Interviewer: What is the target, and where does the binder sit on it?

Designer: It is a DNA ligase from an Actinomycetes bacterium, possibly just one domain of it. Ligases seal breaks in DNA strands. The site combines helix residues (R30, A31, T34, E38, S63, K64, E66, K67), strand residues (L21, T22, K43, S45) and loop residues (G23, G46, S47, E60, A61, G62). Its charges are mixed, with exposed backbone in the loops. The binder, a minibinder, meets it with its helices 2 and 3. All structures and binding effects discussed here are computed predictions; none has been measured.

Interviewer: These are the sequences at the outset.
Target: MTEDKPAHEGEQLFTGLTFVLTGTLVDMTRADATALIEALGGKVSGSVSKKTSYVVAGAEAGSKLEKARQLGVAILTEDQFKELAKK
Starting binder: SSEYEMRVALFFKIIDELAEEANRIINGSKTKKEFKKKKFALEDKLDRAGNFMFKRVTPEDFEKMEEKFIAIHEALEEAREEWKAQ

This is the structural model for those sequences.
């Protein structure tokens, strides 16, 4: 169930969230995923930190997945990312 | 082994070349559109290189490589912020 009232102007689905993209996605390029994240108010970073909200991991992901595990950062598959972006 | 040592040296050379490519993108792009296209392409290369190297060197050596990868990403993001201010 989504929120009953609209978000404030400038507040969007991914406001305040930072994503890291790693590996090769099947249905979109890095540019596509970045555009989607930014359109929803989020940010994309090239490195994983404790402030990272999600790591989106495609095929052949490795080092950034391990960093996410070490830091307790949530890891999404491409399908899970797409489901998150639909809400 | 000497093969391993040569691999590590080659990997650092590759990372240095990626850093030089980043510098060329930052200093040489004429438009915001050109910069963004080249940045995304380079970021794909950085990620693939990092994942490839991660599997083929020790964790200790990879930490040194990762520091360099992070610096390249930071330079690209700094340049992106400058473009956004225009």
């Amino acid at each position: 169930m989504t929120e009953d009232k609209p978000a404030h102007e400038g507040e969007q689905l991914f406001t305040g969230l930072t994503f890291v993209l790693t590996g090769t996605l099947v249905d979109m390029t890095r540019a596509d995923a970045t555009a989607l994240i930014e359109a929803l108010g989020g940010k994309v970073s090239g490195s994983v930190s404790k402030k990272t909200s999600y790591v989106v991991a495609g095929a052949e992901a490795g080092s950034k997945l391990e960093k996410a595990r070490q830091l307790g950062v949530a890891i999404l598959t491409e399908d899970q990312f797409k489901e998150l972006a639909k809400k | 082994s000497s093969e391993y040592e040569m691999r590590v040296a080659l990997f650092f050379k590759i990372i240095d070349e990626l850093a030089e490519e980043a510098n060329r993108i930052i200093n040489g792009s004429k438009t915001k559109k050109e910069f963004k296209k080249k940045k995304f392409a380079l970021e794909d290369k950085l990620d693939r290189a990092g994942n490839f190297m991660f599997k083929r060197v020790t964790p200790e050596d990879f930490e040194k490589m990762e520091e360099k990868f992070i610096a390249i990403h930071e330079a690209l993001e700094e340049a992106r912020e400058e473009w956004k201010a225009q």
The starting binder is the first incumbent. Round one makes three mutations, F54Y/K55R/R80K. What happens?

Designer: Computed binding goes down sharply, so the incumbent stays. In it, binder F54 packs against the target's G62, S63 and E66, while K55 and R80 form salt bridges with E60 and E38. With the mutations, the model no longer places the binder confidently. K55R and R80K both keep their positive charge, so charge loss can't be the reason, and the contacts don't say which mutation matters.

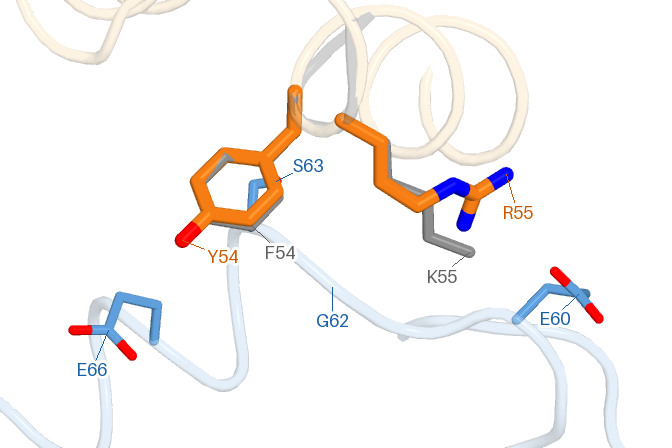
F54Y and K55R laid onto the earlier pose, near target residues E60, G62, S63 and E66; old side chains are gray, new ones orange and the target blue. Here and below, any dashes link polar atoms that lie close in one sampled model; the text follows the consensus of the predictions, so the two can differ.

Interviewer: Next, D47N/F62Y/R80T on the same incumbent?

Designer: Far inferior by the score, and not adopted. D47 is the busiest binder residue here: it hydrogen-bonds to T22 and to the backbone of G23, and its negative charge faces R30 and K64. F62 rests on S63. The variant has no reliable pose. Losing the charge at 47 probably hurts beside two basic residues, but the other two mutations may contribute.

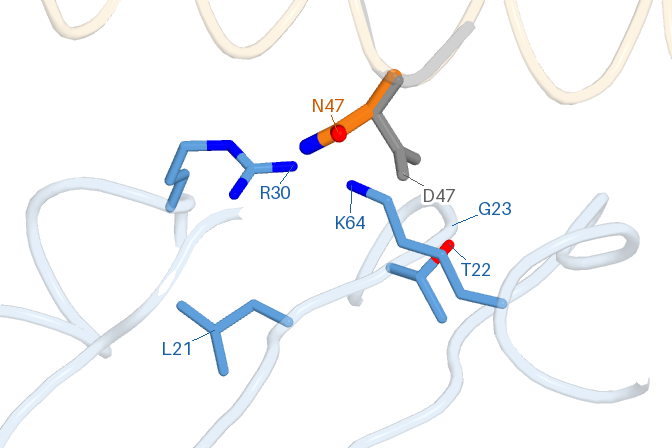
D47N laid onto the earlier pose, with target residues L21, T22, G23, R30 and K64.

Interviewer: Round three is N51Y/F54T/F62T.

Designer: The predicted effect is strongly negative, and the incumbent holds. This time the pose survives, so the losses are visible. N51 had hydrogen-bonded to the backbone of E60, G62 and S63; Y51 only packs on E60. T54 keeps just S63, and T62 touches nothing steadily. The salt bridges from K55 to E60 and from E66 to K67 also vanish, while H73 gains contact with K64. Threonine is smaller than phenylalanine, which likely explains the thinner packing.

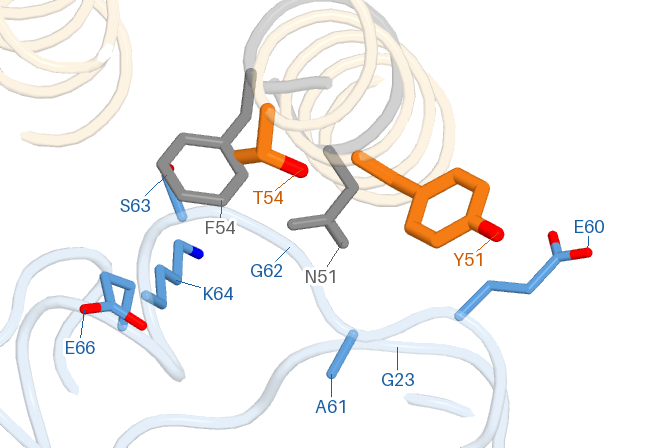
N51Y and F54T, with target residues G23, E60, A61, G62, S63, K64 and E66.

Interviewer: And N51Q/K55R/I70T?

Designer: Much less likely to bind, by the model, so nothing carries forward. Glutamine keeps asparagine's amide but is longer, which may not suit the tight loop at E60 to S63. I70, which packs on S47, becomes a smaller, more polar threonine. The pose is uncertain, so the blame can't be divided.

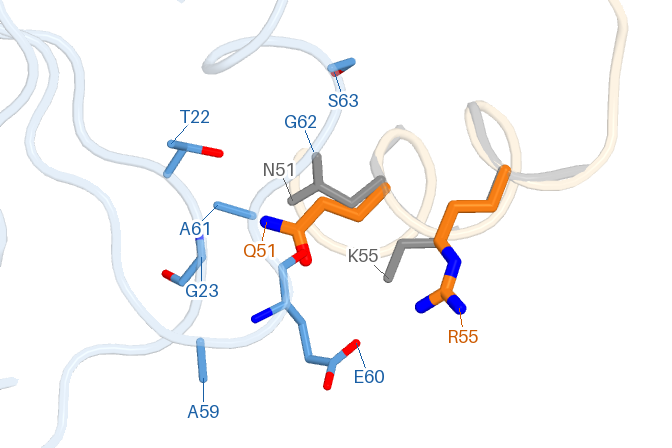
N51Q and K55R laid onto the earlier pose, with target residues T22, G23, A59, E60, A61, G62 and S63.

Interviewer: Round five has four mutations: D47Y/N51S/E66A/R80Q.

Designer: It is computed to be highly unfavorable, and the incumbent stays. Three charged binder residues become neutral: D47, opposite R30 and K64; E66, opposite K67; and R80, opposite E38. Lost charge pairing is a reasonable inference, though N51S changes the loop contact too, and no confident pose remains to separate them.

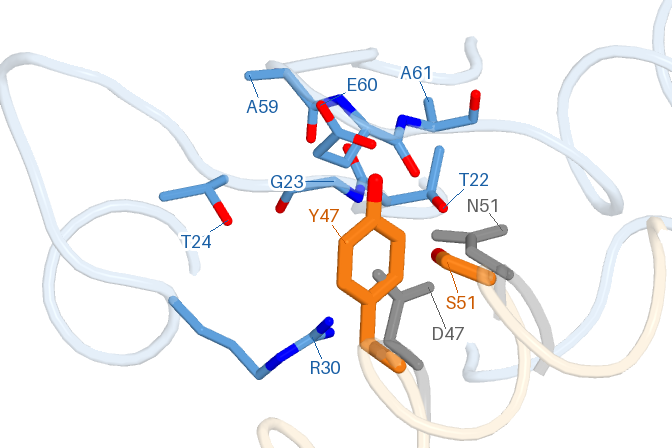
N51S and D47Y laid onto the earlier pose, with target residues T22, G23, T24, R30, A59, E60 and A61.

Interviewer: What about D44E/D47P/F62T?

Designer: Computed binding falls a long way, and the mutations are dropped. D44 sits in helix 2 and pairs with R30; glutamate keeps that charge. Proline at 47 is the likelier problem, since it tends to disrupt a helix and also removes the acid facing R30 and K64. That is inference, as the model finds no dependable pose and F62T is present as well.

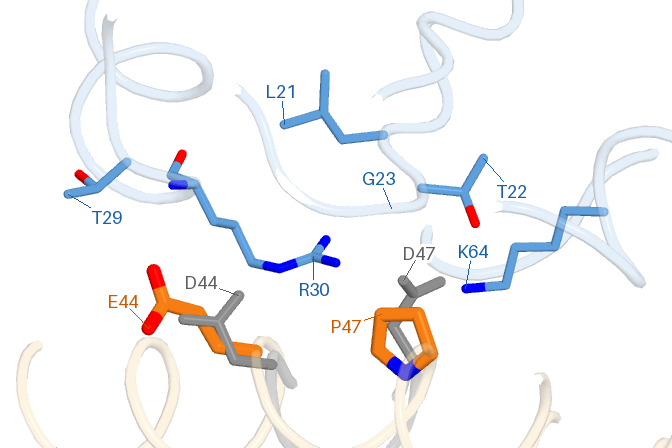
D47P and D44E laid onto the earlier pose, with target residues L21, T22, G23, T29, R30 and K64.

Interviewer: Then E43Q/F54L/E66Y/H73Y?

Designer: Far inferior by the score; the incumbent is unchanged. E43 packs on R30, and H73 packs on G46. Leucine at 54 stays greasy but loses the aromatic ring, and tyrosine at 66 gives up the charge that pairs with K67. Either could matter, but without a trustworthy pose the contacts don't decide.

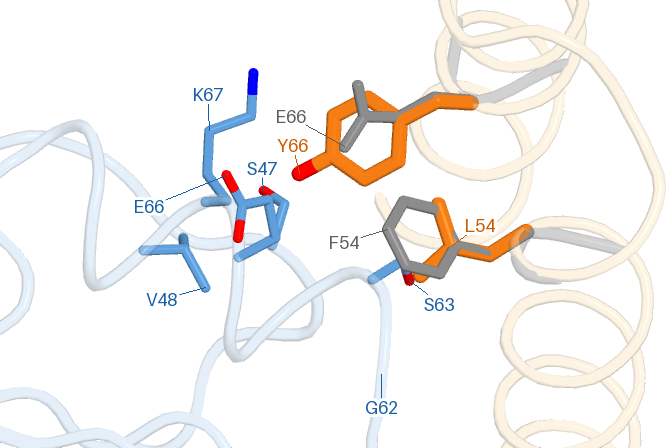
F54L and E66Y laid onto the earlier pose, with target residues S47, V48, G62, S63, E66 and K67.

Interviewer: Round eight: D47E/N51H/F54E/K55F.

Designer: The predicted effect is heavily negative, so none is kept. D47E preserves the negative charge with a longer side chain, so charge alone may not be enough at 47. F54E puts an acid close to the target's E66, and K55F removes the positive partner of E60. Those charge changes look unhelpful, but the pose is too uncertain to rank them.

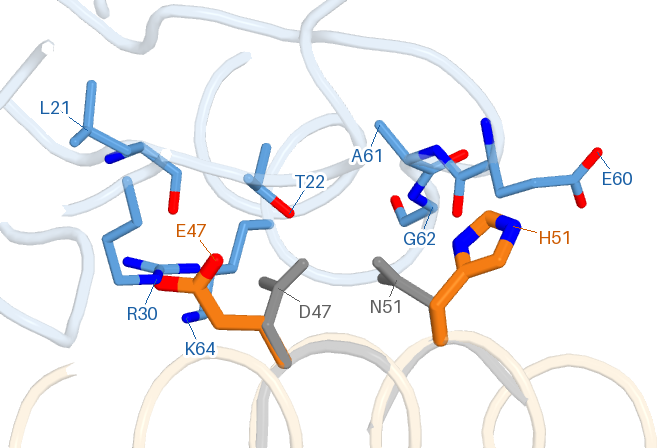
N51H and D47E laid onto the earlier pose, with target residues L21, T22, R30, E60, A61, G62 and K64.

Interviewer: F40Y/E43Q/F54H/R80Y?

Designer: Much less likely to bind, by the model, and the incumbent remains. F40 packs on R30, A31 and T34; tyrosine adds a polar hydroxyl there. F54H swaps a greasy ring for a more polar one. Both may weaken packing, but the binder has no confident placement, and the contacts don't single out a cause.

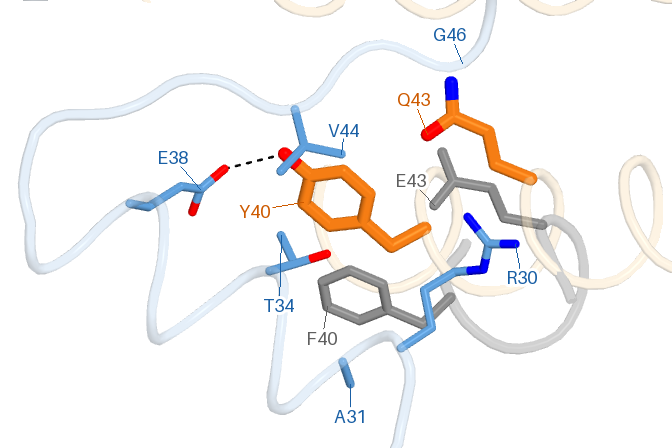
F40Y and E43Q, with target residues R30, A31, T34, E38, V44 and G46.

Interviewer: Round ten tries F40L/D47T/N51D.

Designer: Again a large computed drop, and no change of incumbent. D47T removes the charge facing R30 and K64, while N51D adds one near the target's acidic E60. That is a plausible double mismatch. F40L may also cost aromatic packing, and with the pose lost, the three can't be separated.

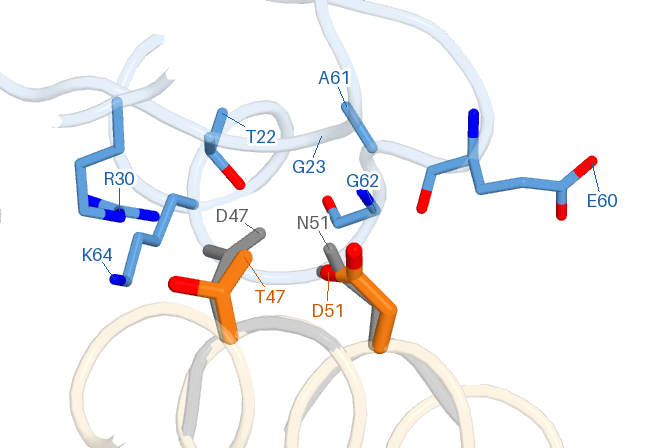
N51D and D47T laid onto the earlier pose, with target residues T22, G23, R30, E60, A61, G62 and K64.

Interviewer: Now G50Q/I70D/H73Y, still on the starting binder.

Designer: This is superior by the score, so all three carry forward into a new incumbent. Y73 keeps H73's packing on G46 and adds packing and a hydrogen bond to K64. D70 trades packing on S47 for a hydrogen bond to it. Q50, replacing glycine, only grazes S63 and K64. The new Y73 contacts are the clearest gain, though the mutations aren't tested apart.

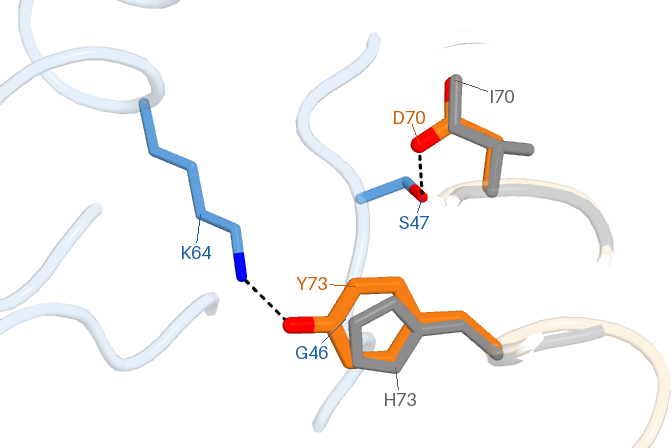
H73Y and I70D, with target residues G46, S47 and K64.

Interviewer: On that incumbent, K36L/D70I/R80Y?

Designer: More likely to bind, by the model, and all three are kept, which returns position 70 to its original isoleucine. I70 now only brushes S47. Y80 replaces R80's salt bridge to E38 with a hydrogen bond and packing, and Q50 gains a hydrogen bond to S63. Residue 36 has no steady target contact before or after, so the interface doesn't explain any effect of K36L.

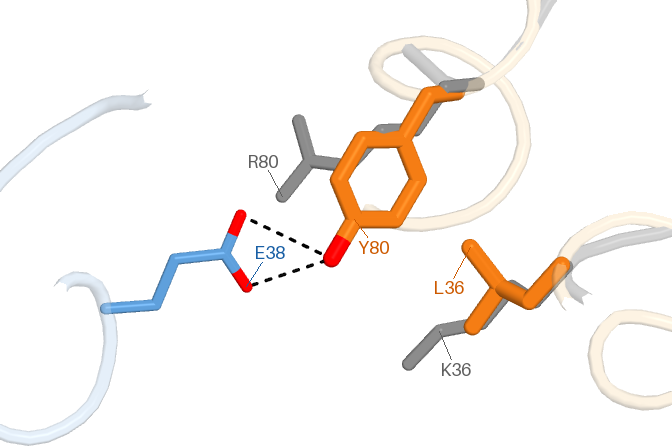
R80Y and K36L, with target residue E38.

Interviewer: Next come E43M/Q50E/K55R/E77D.

Designer: The predicted effect is positive, and all four join the incumbent. E50 still hydrogen-bonds to S63, and now packs on it and forms a salt bridge with K64; opposite charges make that a sensible gain. R55 exchanges its salt bridge with E60 for hydrogen bonds to the backbone of E60 and A61. M43 still packs on R30, and D77 keeps E77's contacts with S45 and G46. K84 also pairs with E38.

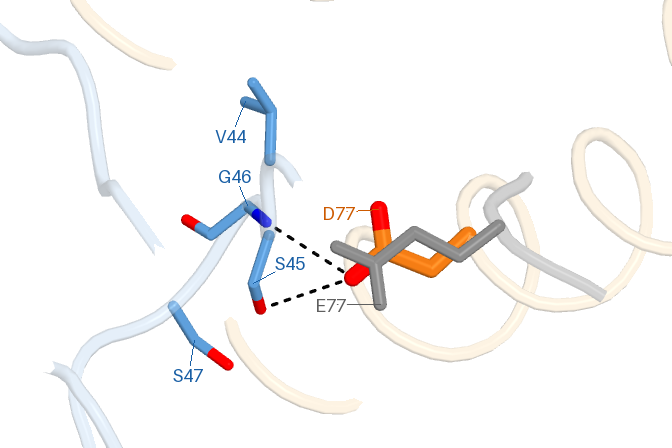
E77D, with target residues V44, S45, G46 and S47.

Interviewer: N51W/F62L/E81L against this one?

Designer: Computed binding goes down steeply, and the incumbent stays. W51 keeps only one of N51's backbone hydrogen bonds, to E60. L62 loses S63, L81 loses a marginal touch on K43, and R55's hydrogen bonds disappear. Tryptophan's bulk may disturb the loop contacts, but the mutations come together.

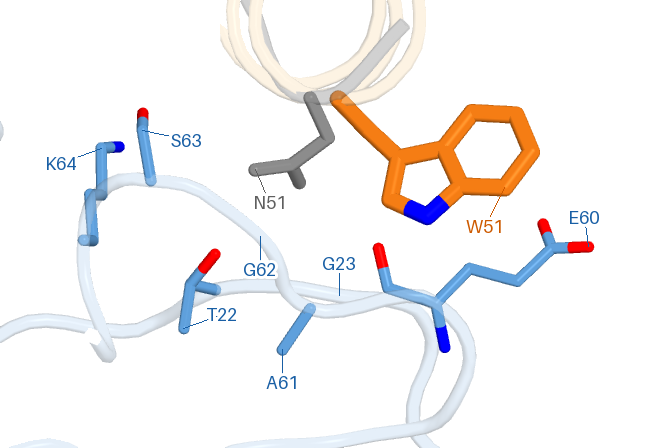
N51W, with target residues T22, G23, E60, A61, G62, S63 and K64.

Interviewer: And N51L/E66A/Y73W/Y80R?

Designer: Far inferior by the score; nothing is adopted. Leucine can't hydrogen-bond through its side chain to the loop backbone, and alanine can't pair with K67. Both losses fit the result, but the pose is unreliable and positions 73 and 80 change too.

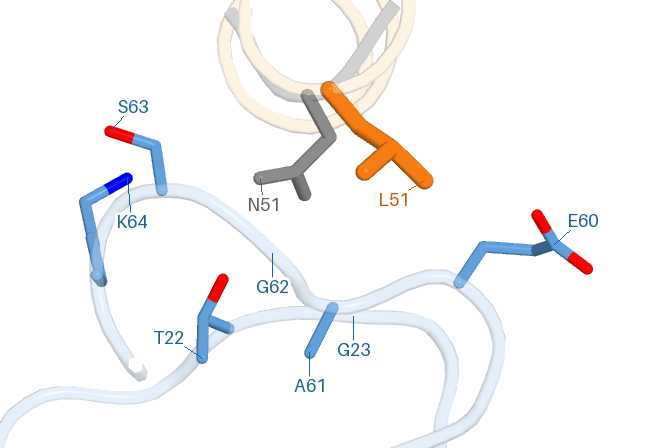
N51L laid onto the earlier pose, with target residues T22, G23, E60, A61, G62, S63 and K64.

Interviewer: E50R/E66L/D77E?

Designer: Computed to be strongly unfavorable, so the incumbent keeps E50, E66 and D77. R50 would set a positive charge near K64, where E50 makes a salt bridge, and L66 drops the charge facing K67. Electrostatics is the likely reason, though no confident pose confirms it.

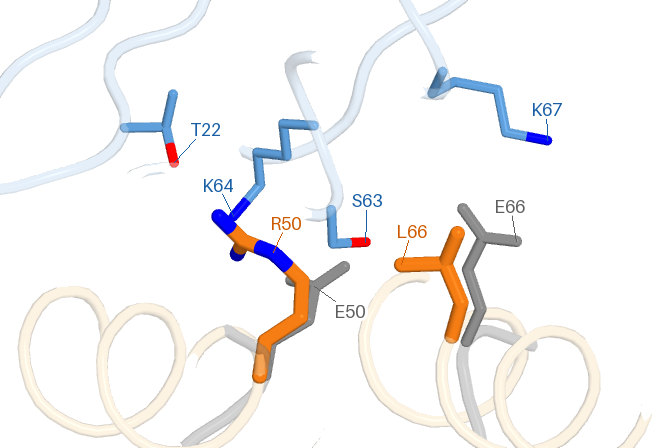
E50R and E66L laid onto the earlier pose, with target residues T22, S63, K64 and K67.

Interviewer: S29A/F40Y/Y73F/Y80K?

Designer: Much less likely to bind, by the model, and the incumbent stands. The pose holds here. F73 loses the hydrogen bond to K64, as expected without tyrosine's hydroxyl, and the packing on S47. Y40 gains a hydrogen bond to E38 but gives up R30 and A31. K80 makes a salt bridge with E38 in place of Y80's contacts. Residue 29 touches nothing steadily. Which loss dominates is unclear.

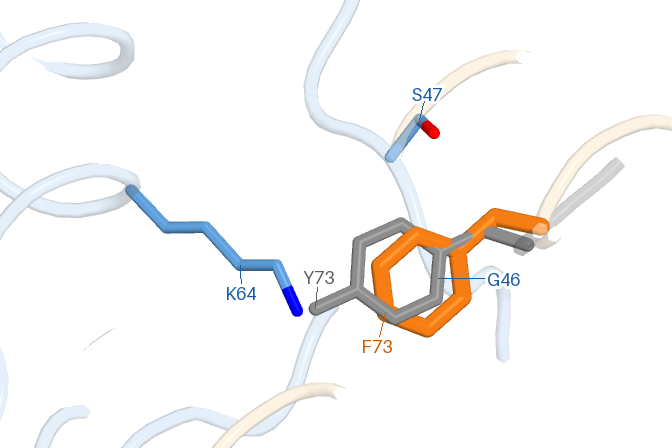
Y73F, with target residues G46, S47 and K64.

Interviewer: Which design stands at the end?

Designer: The one from the E43M/Q50E/K55R/E77D round, which is far superior to the starting binder by the score. Whether it really binds is unknown.
Final binder: SSEYEMRVALFFKIIDELAEEANRIINGSKTKKEFLKKKFALMDKLDRAENFMFRRVTPEDFEKMEEKFIAIYEALDEAYEEWKAQ

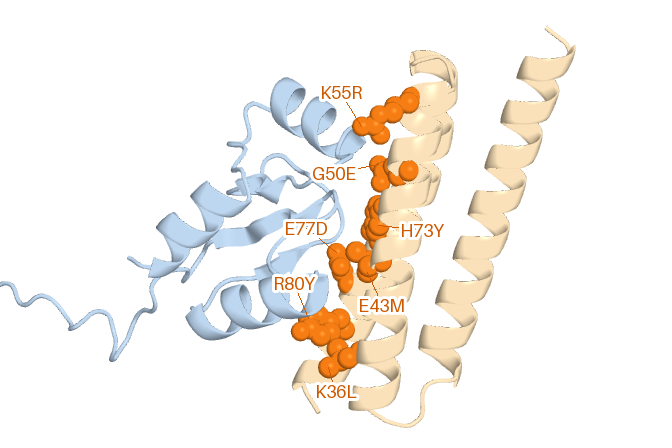
The whole final complex, with the target pale blue, the binder pale orange and side chains that differ from the start shown as orange spheres.

Interviewer: So what does this target want from a binder?

Designer: The predictions favor an acid at 47, specifically aspartate, facing R30, K64, T22 and G23; every replacement tried sits in a losing round. They favor asparagine at 51 for the E60 to S63 loop, where smaller, larger, greasy and charged substitutes all appear in losing rounds. Phenylalanine is favored at 40, 54 and 62 for packing, and glutamate at 66 opposite K67.

Around that core, the best design has glutamate at 50 for K64 and S63, tyrosine at 73 for K64 and G46, tyrosine at 80 for E38, arginine at 55 for the loop backbone and aspartate at 77 for S45 and G46. H73Y, R80Y and K55R also appear in losing rounds, so their benefit may depend on their companions. Position 43 accepts methionine against R30, so an acid isn't essential there.

What to avoid, on this evidence, is removing the acids that face R30, K64 and K67, placing a positive charge at 50, or trimming the phenylalanines. Since the mutations always come in groups, each of these is a lean and not an isolated effect.